Engineer: The target is a DUF3846 domain-containing protein from Burkholderia pseudomallei.

Target sequence: MKVYLIDPYARTVSQGELAALNELDLLRSIYALLKCETIEAVRPLNSGVDIMYVDEDGLVGEQQAFFFCRLFPQVIAGRALWIGTTPDGGNCSPEMTLEYVRDHVVWNPSFDPLR

Starting nanobody, numbered sequentially like the target: QVQLQESGGGLVQPGGSLRLSCAASGSLGWILIMGWYRQAPGKQRELVAAIFIQGITKYADSVKGRFTISRDNAKNTVYLQMNSLKPEDTAVYYCTAVTDLDDRQYWGQGTQVTVSS

Co-folded model of the target and the binder:
Amino acid sequence: MKVYLIDPYARTVSQGELAALNELDLLRSIYALLKCETIEAVRPLNSGVDIMYVDEDGLVGEQQAFFFCRLFPQVIAGRALWIGTTPDGGNCSPEMTLEYVRDHVVWNPSFDPLR
Amino acid sequence: QVQLQESGGGLVQPGGSLRLSCAASGSLGWILIMGWYRQAPGKQRELVAAIFIQGITKYADSVKGRFTISRDNAKNTVYLQMNSLKPEDTAVYYCTAVTDLDDRQYWGQGTQVTVSS
């Protein structure tokens, strides 16, 4: 399935491919792409069946890159994965285009509370 | 463009309290982060506290437990409640903000806080 990786460290939104035979393999691939230990799903406005997986504990850390999505008005720390959902709660390729996602991502200055 | 206006500074005795306010105006969009920095004479500007649009806060170690940052999104205003003030808290306090409309960090003109007996 097609996925979009939002990487605030590289300041890129890139298309990737996930090939997963089951839900466990899919979750393992998502953790590997996000480089985090826990994830949560958030639902951006006006994005059909699409969601973002984000680092659940992203804002707890101190050395993080951040981005903002205008369709989900919270500051997000770390990488996010944009992916579609199925009616039964599974995942699929996104409904929205790569350019749609790129147009709504804002790259913020790196923020360090000690600097 | 964003304009930041600080208020609430002044002279206070050690152990006293002050409440700083900073109102944002102009072309705001989403105000993603608001915060306070301070600069004492001859020292570098340092972060005091920051608050994210979703309400998450961060503090410098030197002020944890004594200072509280909050924001009123309807008024586009950030507050710094400063309790148990010490002489080493004497500085010019600057408001700062980041918006979704550009990649700039905006600054206020500063307000003086003086802690002296």

Analyst: Every structure and binding effect here is computed, not measured.

Engineer: Does combining I33M, I53F and D100E in the nanobody raise, lower or preserve binding?

Analyst: It lowers predicted binding sharply. In the starting design, our baseline, I33 in CDR1 touches target F111, I53 in CDR2 touches target Q74, and D100 in CDR3 forms a salt bridge with target R70. The variant has no reliable pose, and no single change can be blamed.

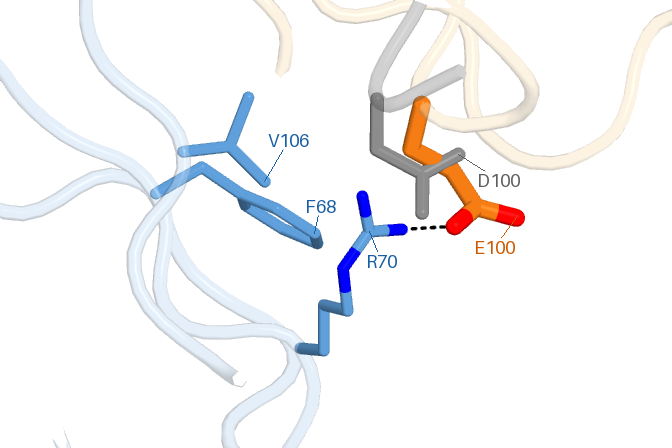
D100E near target F68, R70 and V106, with the old side chain gray, the new one orange and target residues blue. Each close-up shows one of several predicted models, with close polar atoms joined by dashes; the text goes by what most predictions agree on, which may be fewer bonds.

Engineer: If we make L32V, do we lose affinity?

Analyst: No, predicted affinity is kept. This CDR1 residue rests against target F68 as either leucine or valine, so a smaller hydrophobic side chain seems sufficient. The baseline stays.

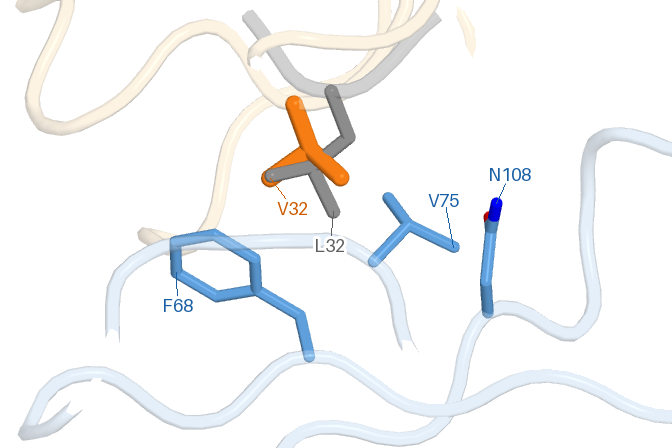
L32V beside target F68, V75 and N108.

Engineer: Tighter or looser binding after Q105V?

Analyst: Neither, really, in the prediction. The CDR3 glutamine has no lasting contact, and valine only grazes target S110, so little is gained or lost. We leave it out.

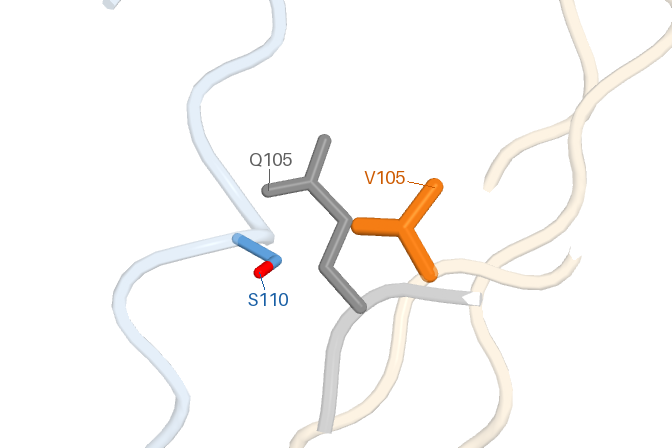
Q105V beside target S110.

Engineer: What do L32M, I53W and K58Y together do to binding?

Analyst: They lower it greatly in the model. The baseline's L32 and I53 touch target F68 and Q74 respectively, while K58 in CDR2 hydrogen-bonds to the backbone of target L59 and G61. The aromatic replacements might crowd the interface, but without a trustworthy pose the cause stays open.

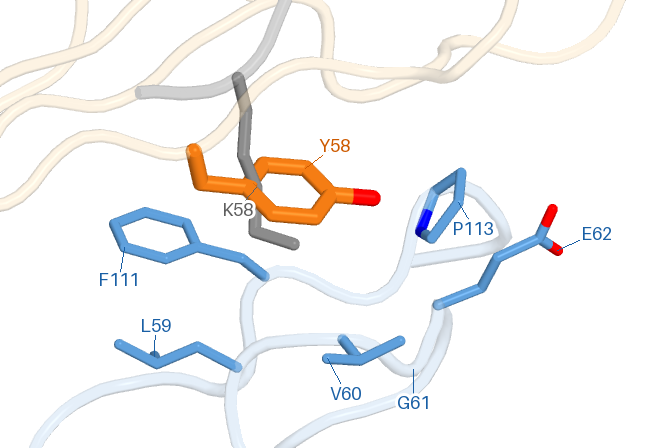
K58Y near target L59, G61, F111 and P113.

Engineer: Do we lose affinity with L32V, F52L and Q105V combined?

Analyst: No, we gain predicted affinity, and this becomes the baseline. V32 touches target F111 as well as F68, while V105 only skims target S110. In CDR2, F52 lay against target L59, F66 and V75; leucine keeps just V75. In CDR3, V98 picks up target S110, and D102 makes a backbone hydrogen bond to target N108. Meanwhile, framework L47 leaves target P113, I53 loosens from target Q74, and K58 loses its bond to target L59.

The smaller residue at 52 may let the loops settle differently. Both valines were neutral alone, but F52L isn't isolated, so the credit belongs to the combination.

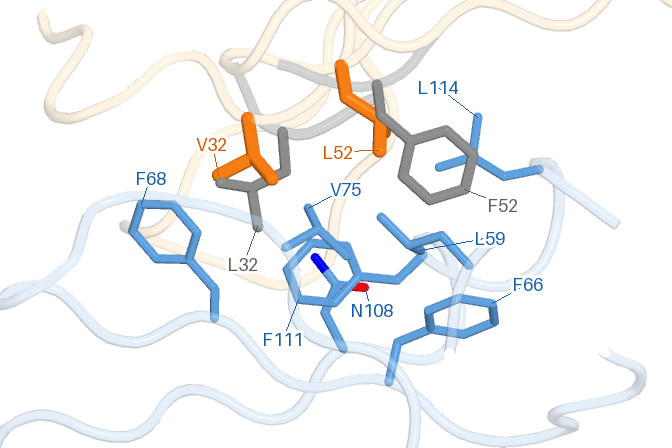
F52L and L32V among target L59, F66, F68, V75 and F111.

Engineer: Is binding tighter or looser with I53L?

Analyst: Looser, by the prediction. Isoleucine only brushes target F68, P73 and Q74, whereas leucine sits more firmly against F68 and P73. That added contact doesn't explain the loss. We keep isoleucine.

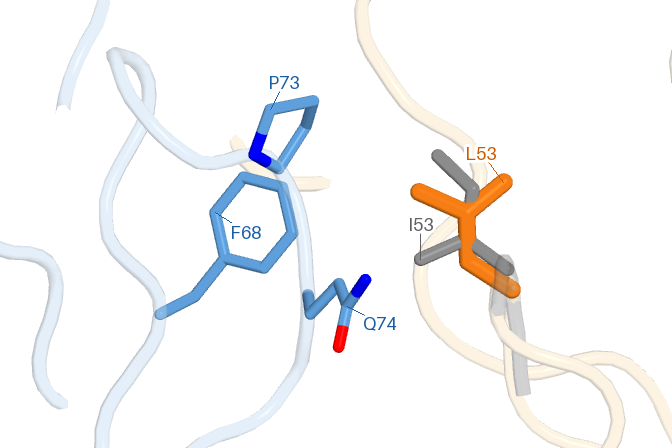
I53L beside target F68, P73 and Q74.

Engineer: Does D100Y raise, lower or preserve binding?

Analyst: It lowers predicted binding severely. D100 lies against target F68 and holds target R70 through both a backbone hydrogen bond and a salt bridge. Tyrosine removes the negative charge and adds a bulky ring, either of which could explain why no dependable pose emerges.

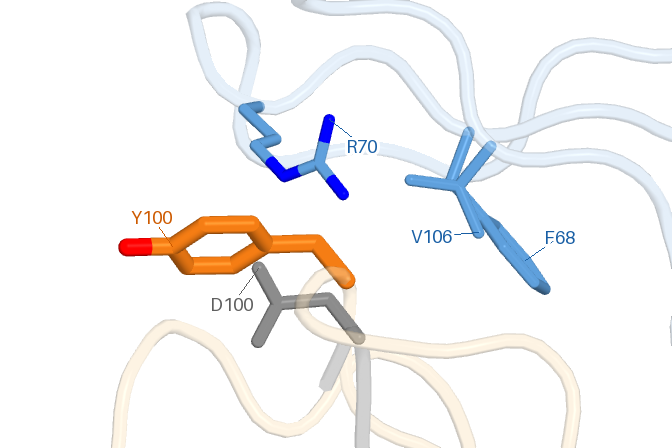
D100Y near target F68, R70 and V106.

Engineer: Would V98I cost us affinity?

Analyst: No, computed affinity rises, and I98 joins the baseline. Valine touched target S110 and F111; isoleucine meets N108 and P113 instead. The nanobody's I53 also settles against target F68 and Q74. The extra carbon plausibly improves the fit along the target's C-terminal loop.

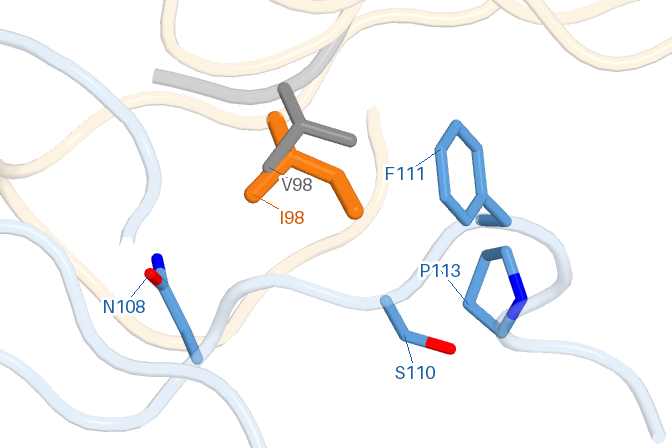
V98I among target N108, S110, F111 and P113.

Engineer: Tighter or looser after I53R?

Analyst: Much looser, as modelled, with no credible pose. I53 now fits against target F68 and Q74, and a long, charged arginine is probably a poor partner for that phenylalanine-lined spot.

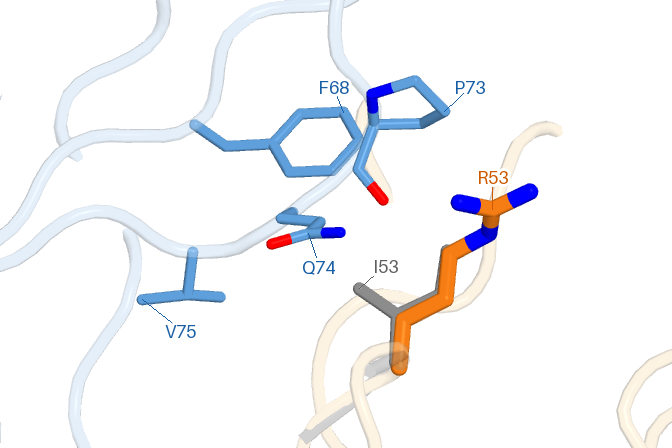
I53R, laid onto the earlier design's pose, near target F68, P73, Q74 and V75.

Engineer: And which way does I53H move binding?

Analyst: Far down, in the prediction, again without a settled pose. Histidine puts a flat, polar ring where isoleucine meets target F68 and Q74. Since leucine also fell short, the position seems to select for shape as well as hydrophobicity.

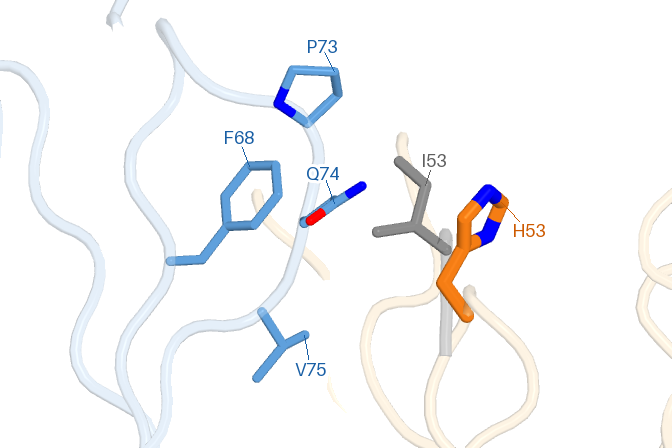
I53H near target F68, P73, Q74 and V75.

Engineer: If we make I56R, does affinity fall?

Analyst: Yes, predicted affinity falls steeply. I56 in CDR2 makes a hydrophobic contact with target L59. Arginine would bring a charge to that contact, a likely penalty, though the pose is too uncertain to show it.

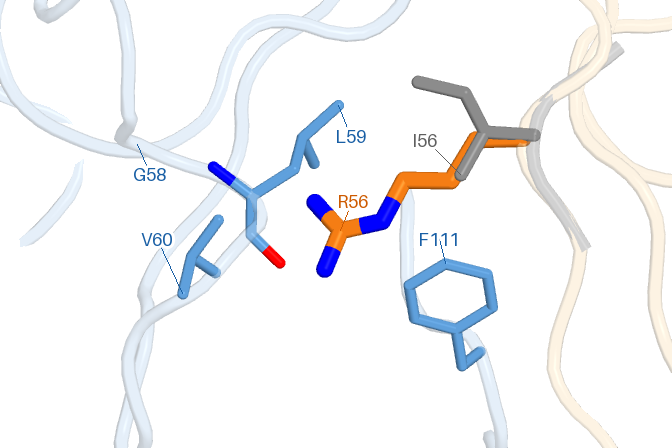
I56R, laid onto the earlier design's pose, near target G58, L59, V60 and F111.

Engineer: Tighter or looser with I98G, D100E and D103F, all in CDR3?

Analyst: Far looser, the model says, and no reliable pose remains. Glycine removes the side chain touching target N108 and P113, glutamate lengthens the partner of target R70, and phenylalanine replaces an aspartate that only grazed target N108. This variant can't separate their effects.

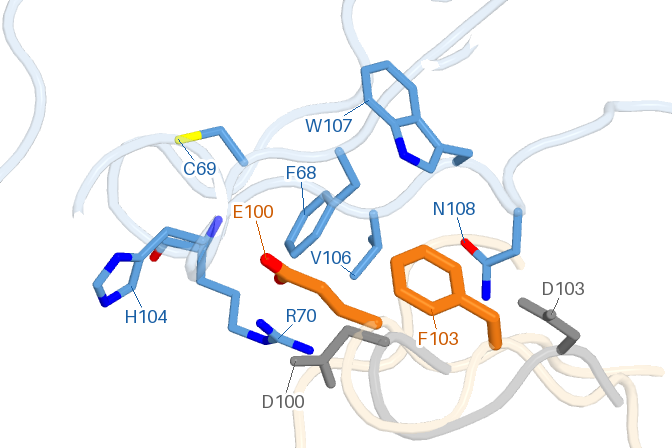
D103F and D100E, laid onto the earlier design's pose, near target F68, R70, V106 and N108.

Engineer: Does D100E alone raise, lower or preserve binding?

Analyst: It lowers predicted binding drastically, leaving no convincing pose. Glutamate keeps the charge but adds a methylene, so charge alone is not enough. Aspartate's short reach probably lets it pair with target R70 while staying against F68. This change could account for both earlier losses that included it, without clearing the other changes.

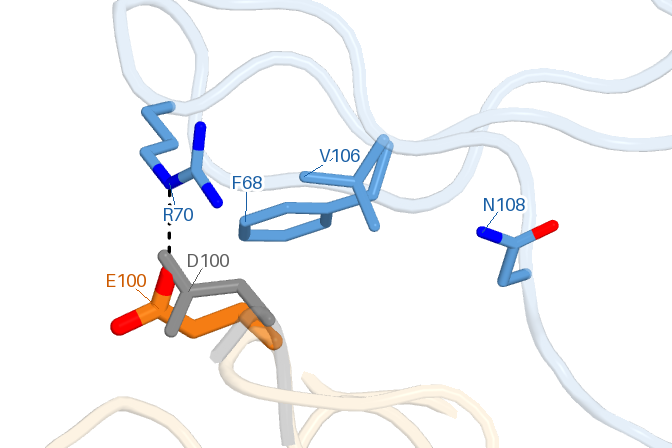
D100E near target F68, R70, V106 and N108.

Engineer: Do we give up affinity with Q54G?

Analyst: Yes, a great deal is predicted to go. Q54 in CDR2 lies along target Q74 and V75 and hydrogen-bonds to the V75 backbone. Glycine has no side chain and makes the loop more flexible, which may be why the model can't place this variant.

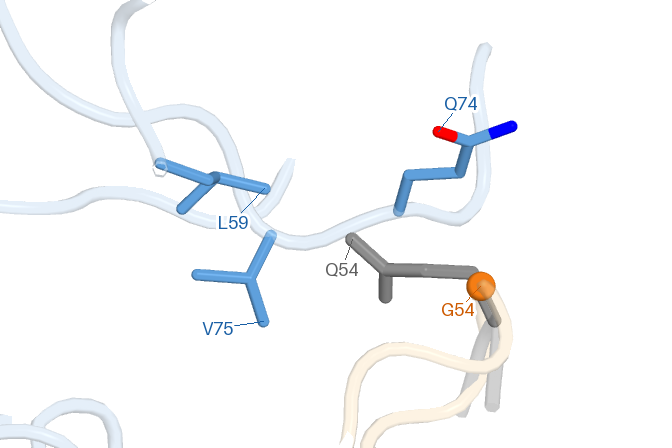
Q54G near target L59, Q74 and V75.

Engineer: Is binding tighter or looser after I53L, K58R and D102T?

Analyst: Much looser in the prediction. Residue 53 keeps target F68 but trades Q74 for P73. Residue 58 moves from target F111 to P113 and L114. T102 loses the backbone hydrogen bond to target N108, and I98 lets go of target P113. Several contacts shift at once, so the cause is unresolved.

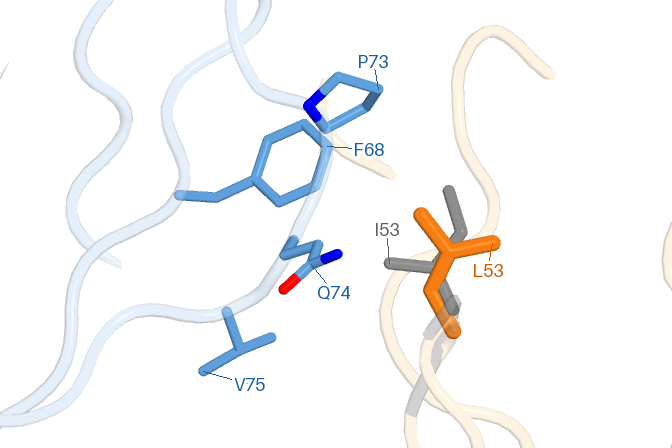
I53L near target F68, P73, Q74 and V75.

Engineer: How does binding respond to I33P, L52F and D103Q together?

Analyst: It is predicted to drop heavily, with no dependable pose. In the baseline, I33 touches target P109 and S110, L52 touches target V75 and F111, and D103 is marginal to target N108. Proline could distort the backbone, and restoring phenylalanine could undo the earlier adjustment, but neither is isolated.

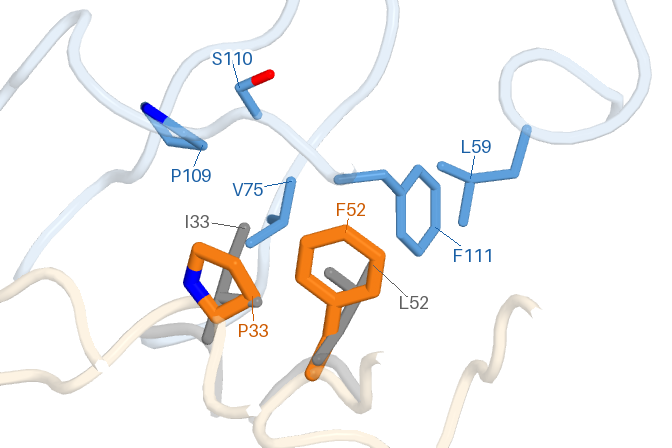
L52F and I33P, laid onto the earlier design's pose, near target L59, V75, P109, S110 and F111.

Engineer: If we make only I53L on the present baseline, do we lose affinity?

Analyst: Yes, predicted affinity falls a long way. Leucine again swaps target Q74 for P73 while keeping F68, and I98 again loses target P113. Moving the side chain's branch point apparently disturbs the fit beyond CDR2. So I53L alone is enough for a large loss, even without K58R and D102T.

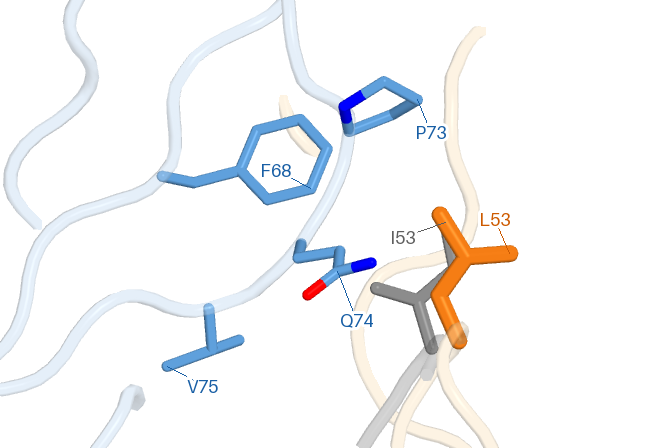
I53L beside target F68, P73, Q74 and V75.

Engineer: Tighter or looser with K58V?

Analyst: Far looser, as computed. K58 here rests against target F111, presumably through its long carbon chain. Valine may be too short and cannot offer side-chain hydrogen bonds, but there is no reliable pose to confirm either explanation.

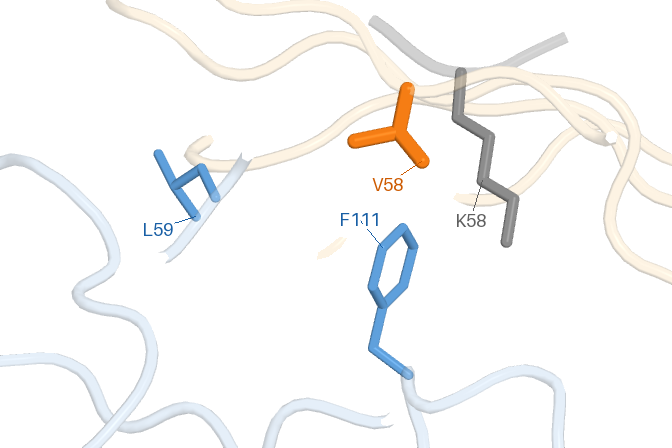
K58V near target L59 and F111.

Engineer: Does I98W raise, lower or preserve binding?

Analyst: It raises predicted binding greatly and becomes the baseline. Isoleucine touched target N108 and P113; tryptophan spreads across target F66, F68, V106, W107, N108 and P109. The pose shifts, and the nanobody's I33 gains target F66, V75 and L114. Its I56 leaves target L59, and D102 loses the bond to target N108. Covering the target's aromatic strand surface with a broad indole ring plausibly outweighs those losses.

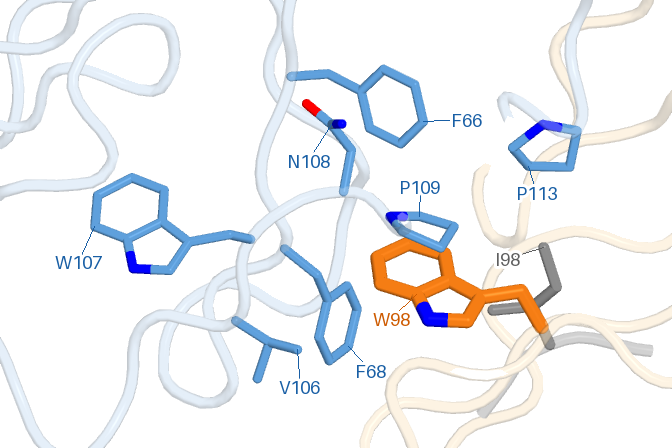
I98W among target F66, F68, V106, W107, N108, P109 and P113.

Engineer: Which design comes out best overall?

Analyst: That one, carrying L32V, F52L, V98W and Q105V relative to the start. It is predicted to bind far better, with a confidently modelled interface.

Its sequence: QVQLQESGGGLVQPGGSLRLSCAASGSLGWIVIMGWYRQAPGKQRELVAAILIQGITKYADSVKGRFTISRDNAKNTVYLQMNSLKPEDTAVYYCTAWTDLDDRVYWGQGTQVTVSS

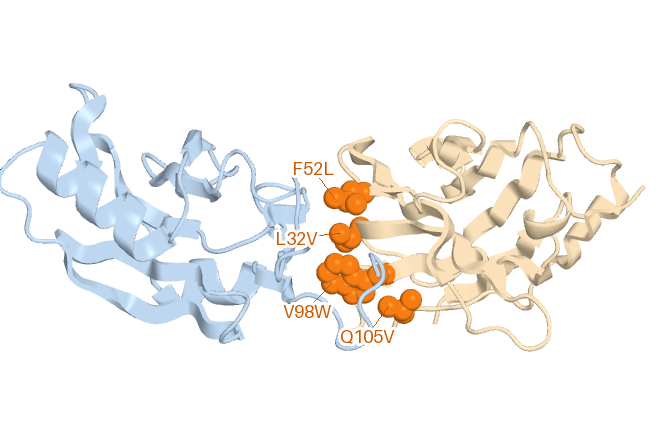
The whole final complex, with the target pale blue, the nanobody pale orange and side chains that differ from the start as orange spheres.

Engineer: What does this target want from a binder?

Analyst: The predictions favor hydrophobic coverage of target F66, F68, V75 and V106. On the nanobody, that means a large aromatic at 98, supported by W30, V32, I33 and L52, with isoleucine specifically at 53, against target F68 and Q74.

They also favor precisely placed polar groups: a short acid at 100 for target R70, and glutamine at 54 for the target V75 backbone. In the best design, the long K58 hydrogen-bonds to target Q63 and the L114 backbone. The target's C-terminal loop lies against V105 and the nanobody's framework residues Y37, L47 and W107, though those framework positions were never varied.

The changes to avoid, by these predictions, are glutamate or tyrosine at 100, leucine, histidine or arginine at 53, glycine at 54, arginine at 56 and valine at 58. All were assessed before W98 shifted the pose, so the warning at 56, which has since lost its contact, is the least certain to carry over.